# Editing a minibinder against TsaE

The target was the tRNA threonylcarbamoyladenosine biosynthesis protein TsaE, from a bacterial candidate phylum.

Target sequence: MLSRDLELRMKRLLKGERETKKFSEKVLNSLNGKNVILLFGELGSGKTTFTQGIAEALGIKERITSPTFVLSRIYKIKLDKLGEFDQLTHFDLYRIKTAEEILDLGLKEYLEDTKTLIVIEWPELVDDMIAPEKKLSLKFSYGEDDMRFVEVF

Starting 74-residue binder: QEVSEEEREKYRRMFRLYGEDLKRAKKRGDNKRLRDYAERVLRYVERAGEKYGEDEKEYIEVDEYAKKLLKELE

Predicted structure:
Amino acid sequence: MLSRDLELRMKRLLKGERETKKFSEKVLNSLNGKNVILLFGELGSGKTTFTQGIAEALGIKERITSPTFVLSRIYKIKLDKLGEFDQLTHFDLYRIKTAEEILDLGLKEYLEDTKTLIVIEWPELVDDMIAPEKKLSLKFSYGEDDMRFVEVF
Amino acid sequence: QEVSEEEREKYRRMFRLYGEDLKRAKKRGDNKRLRDYAERVLRYVERAGEKYGEDEKEYIEVDEYAKKLLKELE
């Protein structure tokens, strides 16, 4: 078995929802003090399924859907006795066209709160606003059939 | 304002991956989704290029390909 860091950084093939959610649990356990996860990739490439896996691993019972029109949703983590986080904040920036629009979301305040795990779909305009030591970036791509590729940065 | 070599390599990998995405998306044949994604890739690539140098091979290749696709799809 590869080292944990090397294994996480390798390009992976994920077969369906179950493997994507299992990978979410692995990523959550490997954050090493980071509190931001950036999800790059085409529509339907696995970003929301990954986020559902994160939420499930945190004990969140609500079904996760992308907050495309409201831009963000906040989920409380009530039973995590060992956790670094007391909430999950899920952003979907698909509709955001300029970096200036980001200021209206209060994203900066969330980035400063280390008790919040932040997951951002479509993070292209905010990537350079987030210090490298705070974030883990995942790039999803289509594979054949129900398979997806993911690479971690 | 200096960018580490680790960050430069991250962006080279990103540019390559986006280029691969666009080629696969073109083969899938959904031109509306391809146009939308290519526009987003171009915005990202050009923003990142301002920081990491617009003369990098990986930048030039993905930037030119995204523009070519958008011209073909107009």

Two binder helices lay against the target. The first covered a strand surface bearing the target's Phe40, Lys139, Glu151 and Phe153. The second ran along target loops carrying Tyr94, Trp122, Glu124 and Leu125.

All structures and binding changes here were computed by modelling, not measured. Each variant was compared with the parent sequence, the best design up to that point. Edited positions always belong to the binder.

## E7Q and K10Y

Glu7 grazed the target's Pro132. Lys10 paired with target Asp127 and rested on Phe153, but lay near the like-charged Lys135. The sequence containing both edits was predicted to bind more tightly and became the parent sequence.

Tyr10 hydrogen-bonded to target Asp127 and Ser137 and packed against Lys135 and Phe153, while Gln7 made no steady contact. Trading charge repulsion for aromatic packing probably helped, although neither edit was tested alone.

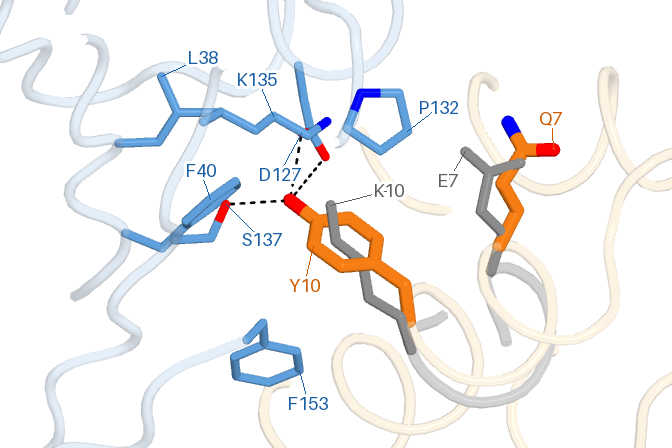
K10Y and E7Q near target Asp127, Pro132, Ser137 and Phe153, with old side chains gray, new ones orange and target residues blue. Only one of the repeated predictions is pictured each time, with dashes for its possible hydrogen bonds; the text counts only contacts that most of the models share.

## Y11W, M14Q, L17E and Y37T

Tyr11 now only brushed the target. Met14 and Leu17 shared target Phe153, and Tyr37 leaned on target Trp122. The modelled complex was far looser than the parent's.

No reliable binding arrangement emerged. Polar replacements probably stripped away hydrophobic packing, and Glu17 may have repelled target Glu151.

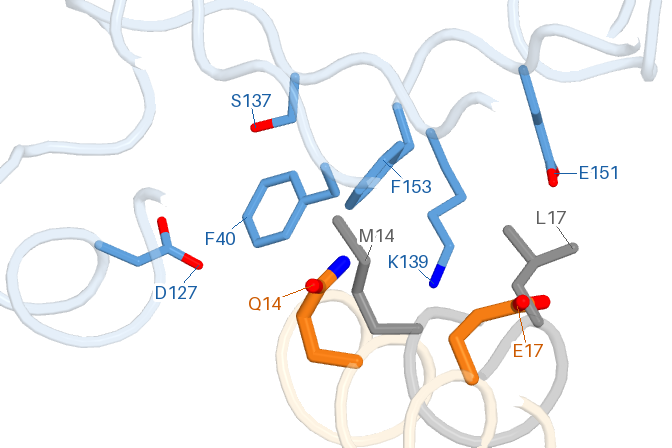
L17E and M14Q beside target Phe40, Lys139, Glu151 and Phe153.

## A25I, R33A, R47K and A48I

Ala25 grazed target Glu42, Arg33 hydrogen-bonded to target Leu43 and Tyr142, Arg47 paired with target Asp128, and Ala48 had no steady partner. Once these edits were made, predicted binding tightened, and this variant became the parent sequence.

Ile25 packed on target Glu42 and Ile48 on Asp128. Lys47 kept the salt bridge and engaged target Leu125. The added packing plausibly outweighed Arg33's lost hydrogen bonds, but no single edit could be credited.

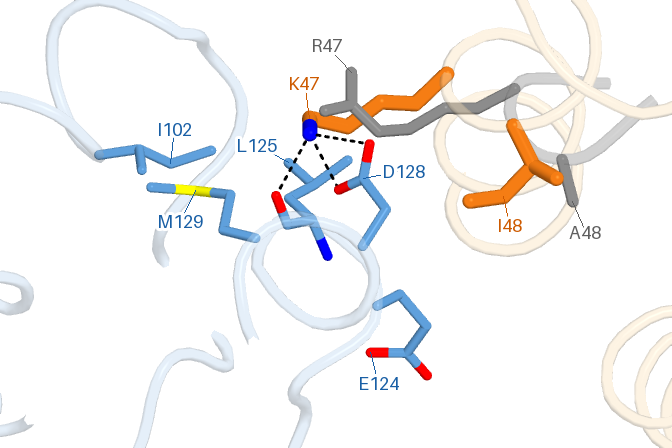
R47K and A48I beside target Leu125 and Asp128.

## R13Y, M14F, R35K and K47R

Arg13 paired with target Glu151, Met14 lay on target Phe40, Lys139 and Phe153, and Lys47 bridged to target Asp128. Arg35 had no steady partner. Predicted binding was weaker than the parent's.

Phe14 and Arg47 kept their predecessors' contacts. Tyr13 offered target Glu151 only a hydrogen bond, so the lost salt bridge was a plausible cost.

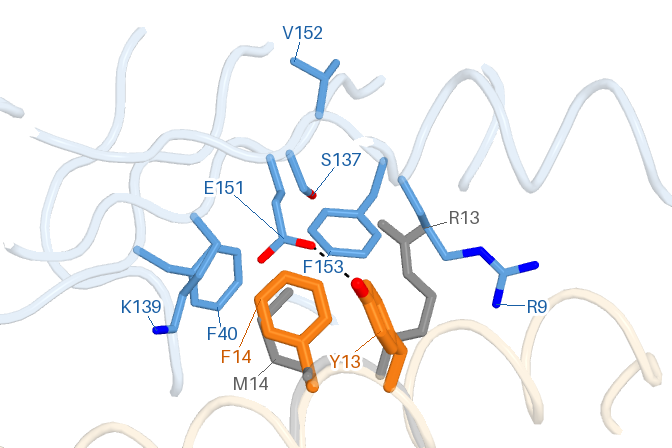
R13Y and M14F beside target Phe40, Glu151 and Phe153.

## Y11E, R13T, L17V and R40E

Tyr11 skirted target Asp127 and Asp128, while Arg13 and Leu17 met target Glu151 and Phe153. Arg40 hydrogen-bonded to the target's Tyr94 backbone and packed on Tyr94, Trp122 and Glu124. With these edits, predicted binding came out far weaker.

The binder had no dependable placement. Both new glutamates would have faced acidic target residues, suggesting repulsion.

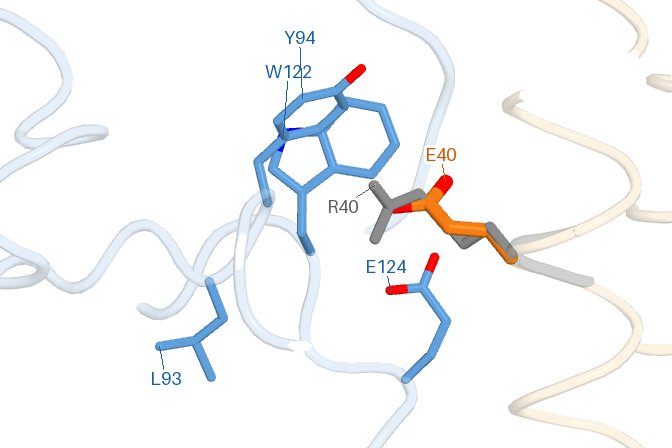
R40E, laid onto the parent's pose, beside target Tyr94, Trp122 and Glu124.

## R40H and D55E

Arg40 spanned target Tyr94, Trp122 and Glu124, whereas Asp55 sat in a loop off the interface. The sequence containing both edits was predicted to bind more loosely.

His40 touched target Trp122 and hydrogen-bonded to Glu124 but lost Tyr94, perhaps because histidine is shorter.

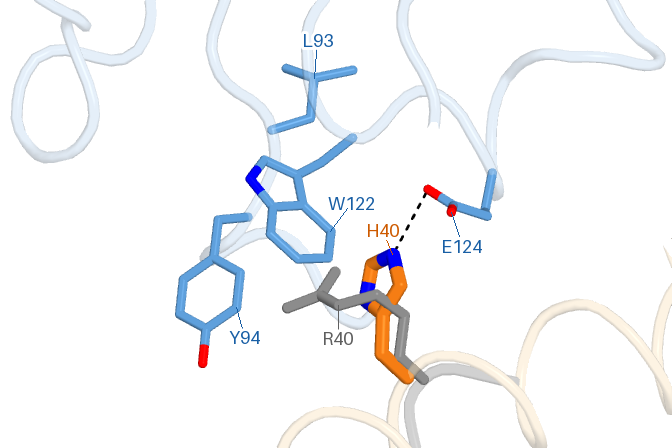
R40H among target Leu93, Tyr94, Trp122 and Glu124.

## R40H and K51R

The same Arg40 edit accompanied a change at Lys51, which had no steady target contact. The modelled complex was looser than the parent's.

This time His40 kept target Tyr94 and Trp122 but lost Glu124. Histidine seemed able to reach either side of the site, but not both.

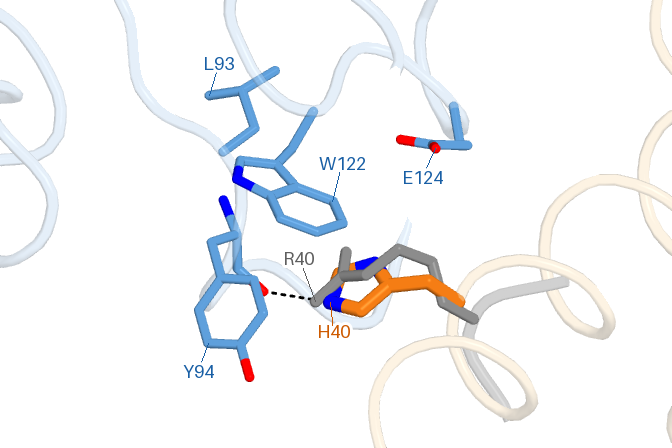
R40H beside target Tyr94, Trp122 and Glu124.

## Y10Q, L17Q, I25A and R40N

Tyr10 and Leu17 packed on target Phe153, Ile25 on target Glu42, and Arg40 across the Tyr94 site. Once all were replaced, the binder was predicted to bind far more loosely.

Gln10 and Ala25 barely reached the target, Gln17 only hydrogen-bonded to target Glu151, and Asn40 lost Tyr94. New polar bonds apparently could not replace so much packing.

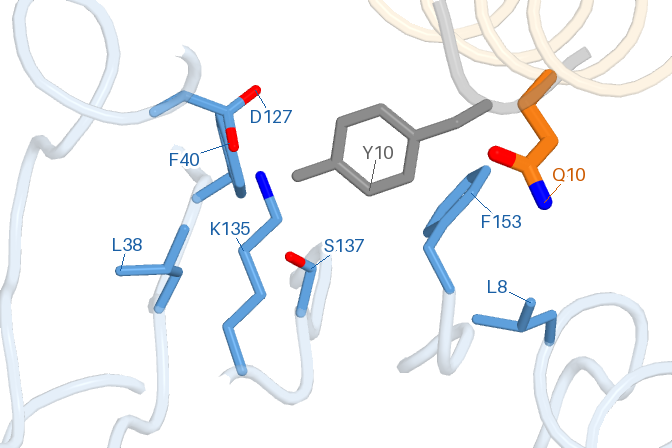
Y10Q beside target Asp127, Ser137 and Phe153.

## E6D and R40H

Glu6 made no steady contact, while Arg40 stretched from target Tyr94 to Glu124. This variant's computed binding was weaker than the parent's.

Asp6 remained unengaged, and His40 held target Tyr94 and Trp122 without Glu124, again suggesting insufficient reach.

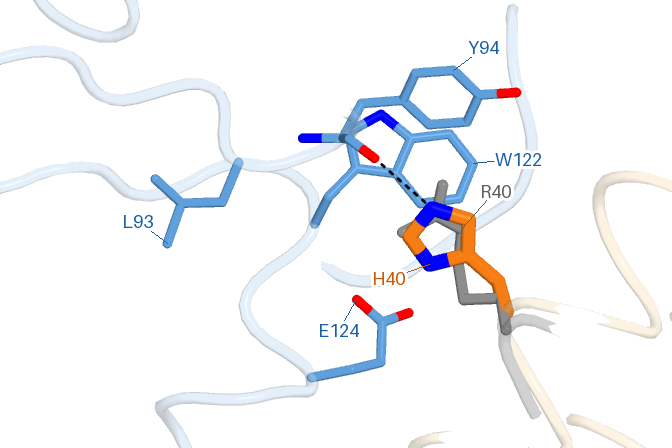
R40H near target Leu93, Tyr94, Trp122 and Glu124.

## R8K and R40H

Arg8 lay off the interface, and Arg40 covered the target's Tyr94 and Trp122 loops. With these edits, predicted binding came out weaker.

His40 retained only target Trp122. Similar losses alongside different noncontacting edits pointed to R40H as the common cause.

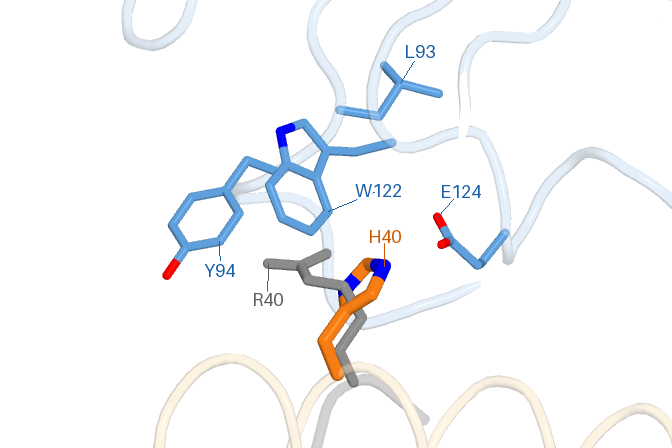
R40H shown against target Tyr94, Trp122 and Glu124.

## E9Q, R13E, D36N and Y44F

Glu9 had no steady partner, Arg13 paired with target Glu151, and Asp36 hydrogen-bonded to target Tyr94. Tyr44 packed on target Phe40 and Glu124 and hydrogen-bonded to Asp127. The edited sequence was predicted to bind far more loosely.

Asn36 kept its bond, but Glu13 faced a like charge in target Glu151, and Phe44 lacked the hydroxyl for Asp127. Both changes probably contributed.

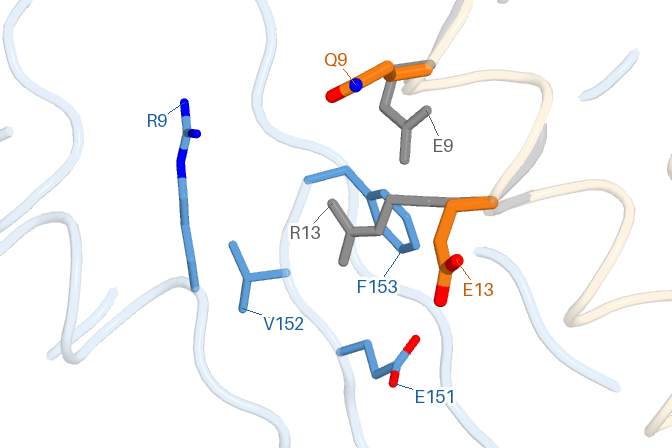
R13E and E9Q near target Arg9, Glu151 and Phe153.

## I25F and K47T

Ile25 rested on target Glu42, while Lys47 engaged target Leu125 and Asp128. The modelled complex was looser than the parent's.

Phe25 preserved the packing, but Thr47 made no steady contact. A short, neutral side chain could not supply the salt bridge, which likely mattered.

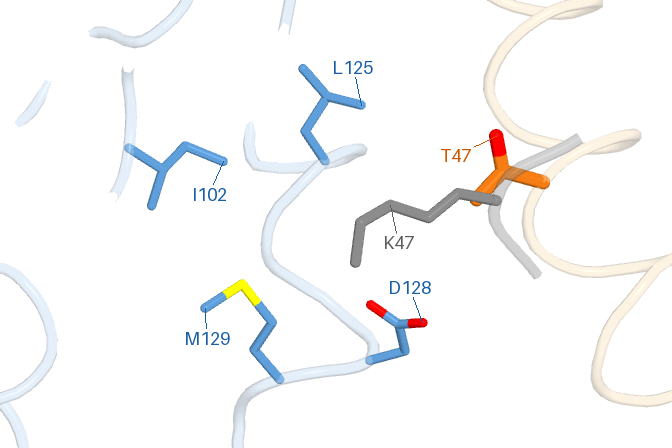
K47T beside target Leu125 and Asp128.

## Y11T and Y44W

Tyr11 brushed target Asp127, Asp128 and Lys135, and Tyr44 joined target Phe40, Glu124 and Asp127. Once both were changed, predicted binding was far looser.

Thr11 had no steady partner. Trp44 packed on target Trp122 and Glu124 but lost Phe40 and the Asp127 hydrogen bond, suggesting a poorer fit, though Y11T may have shared the blame.

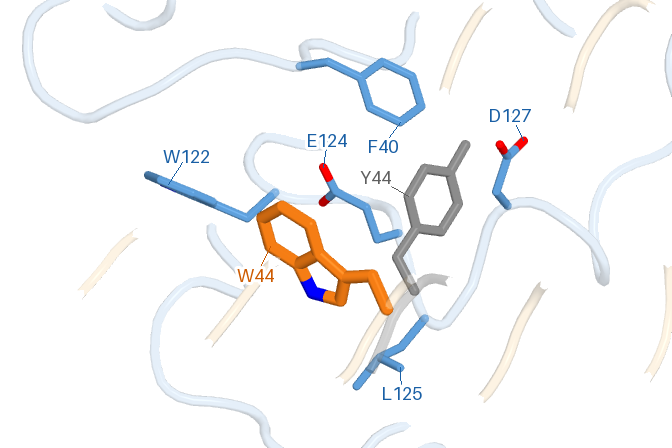
Y44W among target Phe40, Trp122, Glu124 and Asp127.

## Q1I and Y11S

Gln1 had no steady target contact, and Tyr11 only skimmed the surface. This variant's computed binding was far weaker than the parent's.

Neither new residue engaged the target, and direct contacts did not explain so large a drop. Tyr11 may have supported the binder's own helix packing.

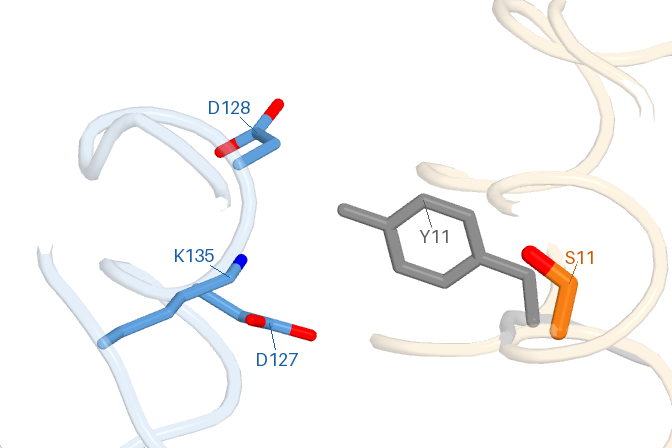
Y11S near target Asp127, Asp128 and Lys135.

## E9K, R13E, Y18H and I25S

Glu9 was unengaged, Arg13 paired with target Glu151, and Ile25 packed on target Glu42. Tyr18 lay on target Phe40 and Lys139 and hydrogen-bonded to Glu124. With these edits, predicted binding came out far weaker.

Glu13 kept only target Phe153, His18 lost Glu124, and Ser25 traded packing for a hydrogen bond. Losing the links to target Glu151 and Glu124 was probably costly.

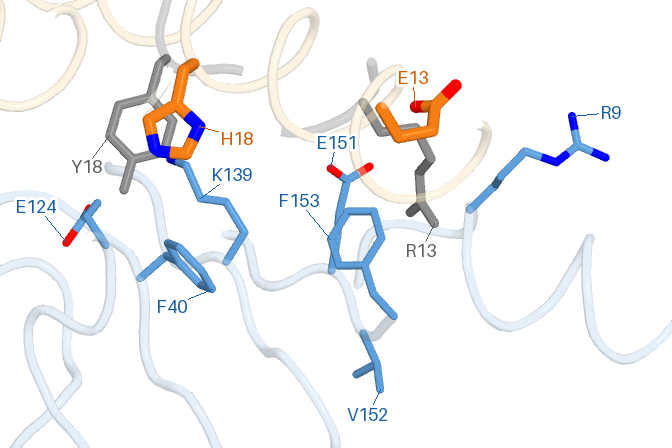
Y18H and R13E near target Phe40, Glu124, Glu151 and Phe153.

## L17M and R43Q

Leu17 packed on target Lys139, Glu151 and Phe153, and Arg43 on target Lys97. The sequence containing both edits was predicted to bind more loosely.

Met17 kept the same partners, and Gln43 hydrogen-bonded to the target's Lys97 backbone. The contacts offered no clear explanation.

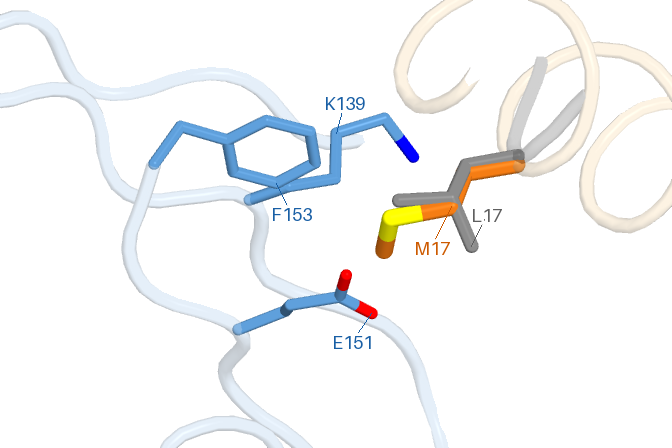
L17M beside target Lys139, Glu151 and Phe153.

## R28K, R40K, Y44I and Y52W

Arg28 paired with target Glu42, Arg40 and Tyr44 flanked target Glu124, and Tyr52 grazed target Asp128. The modelled complex was far looser than the parent's.

Lys28 kept its salt bridge, but Lys40 lost target Glu124, Ile44 lost target Phe40 and Asp127, and Trp52 made no steady contact. The binder's Tyr18 also lost its hydrogen bond, suggesting a disrupted central cluster.

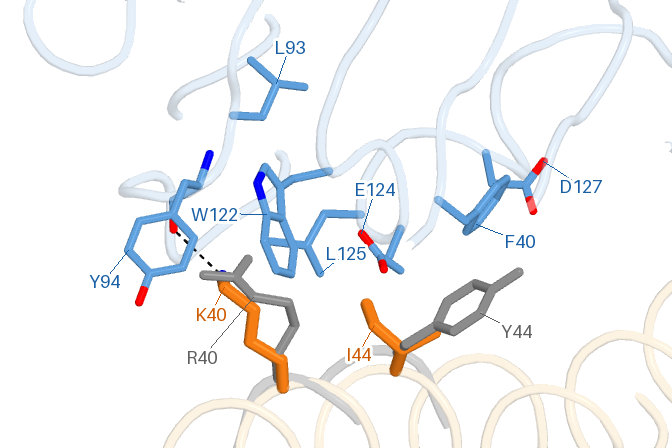
R40K and Y44I among target Phe40, Tyr94, Trp122, Glu124 and Asp127.

## The final design

The best design carried E7Q, K10Y, A25I, R33A, R47K and A48I. It was predicted to bind more tightly than the starting binder, with a confidently modelled interface.

Final sequence: QEVSEEQREYYRRMFRLYGEDLKRIKKRGDNKALRDYAERVLRYVEKIGEKYGEDEKEYIEVDEYAKKLLKELE

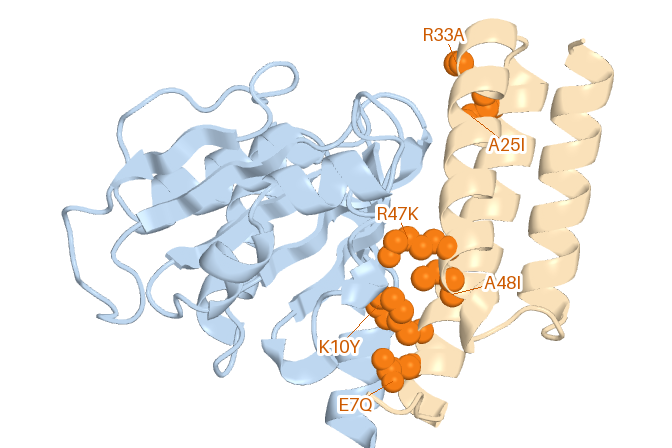
The final complex, with the target pale blue, the binder pale orange and side chains differing from the start as orange spheres.

## What the target wants

On the first helix, the predictions favored hydrophobic Met14 and Leu17 over the target's Phe40 and Phe153 patch. They also favored tyrosines that both packed and hydrogen-bonded: Tyr10 to target Asp127 and Ser137, and Tyr18 to target Glu124. Positive Arg13 complemented target Glu151.

On the second helix, they favored a long arginine at 40 spanning target Tyr94, Trp122 and Glu124, tyrosine at 44 linking target Phe40 and Asp127, and a long positive side chain at 47 for target Asp128. Isoleucines at binder positions 25 and 48 added packing at the edges.

The predictions disfavored acids facing target carboxylates, polar replacements over the hydrophobic patch, shorter side chains at 40 or 47, and replacing Tyr11 despite its faint contacts. Because edits came in groups, these preferences remain inferences, best supported for arginine over histidine at position 40.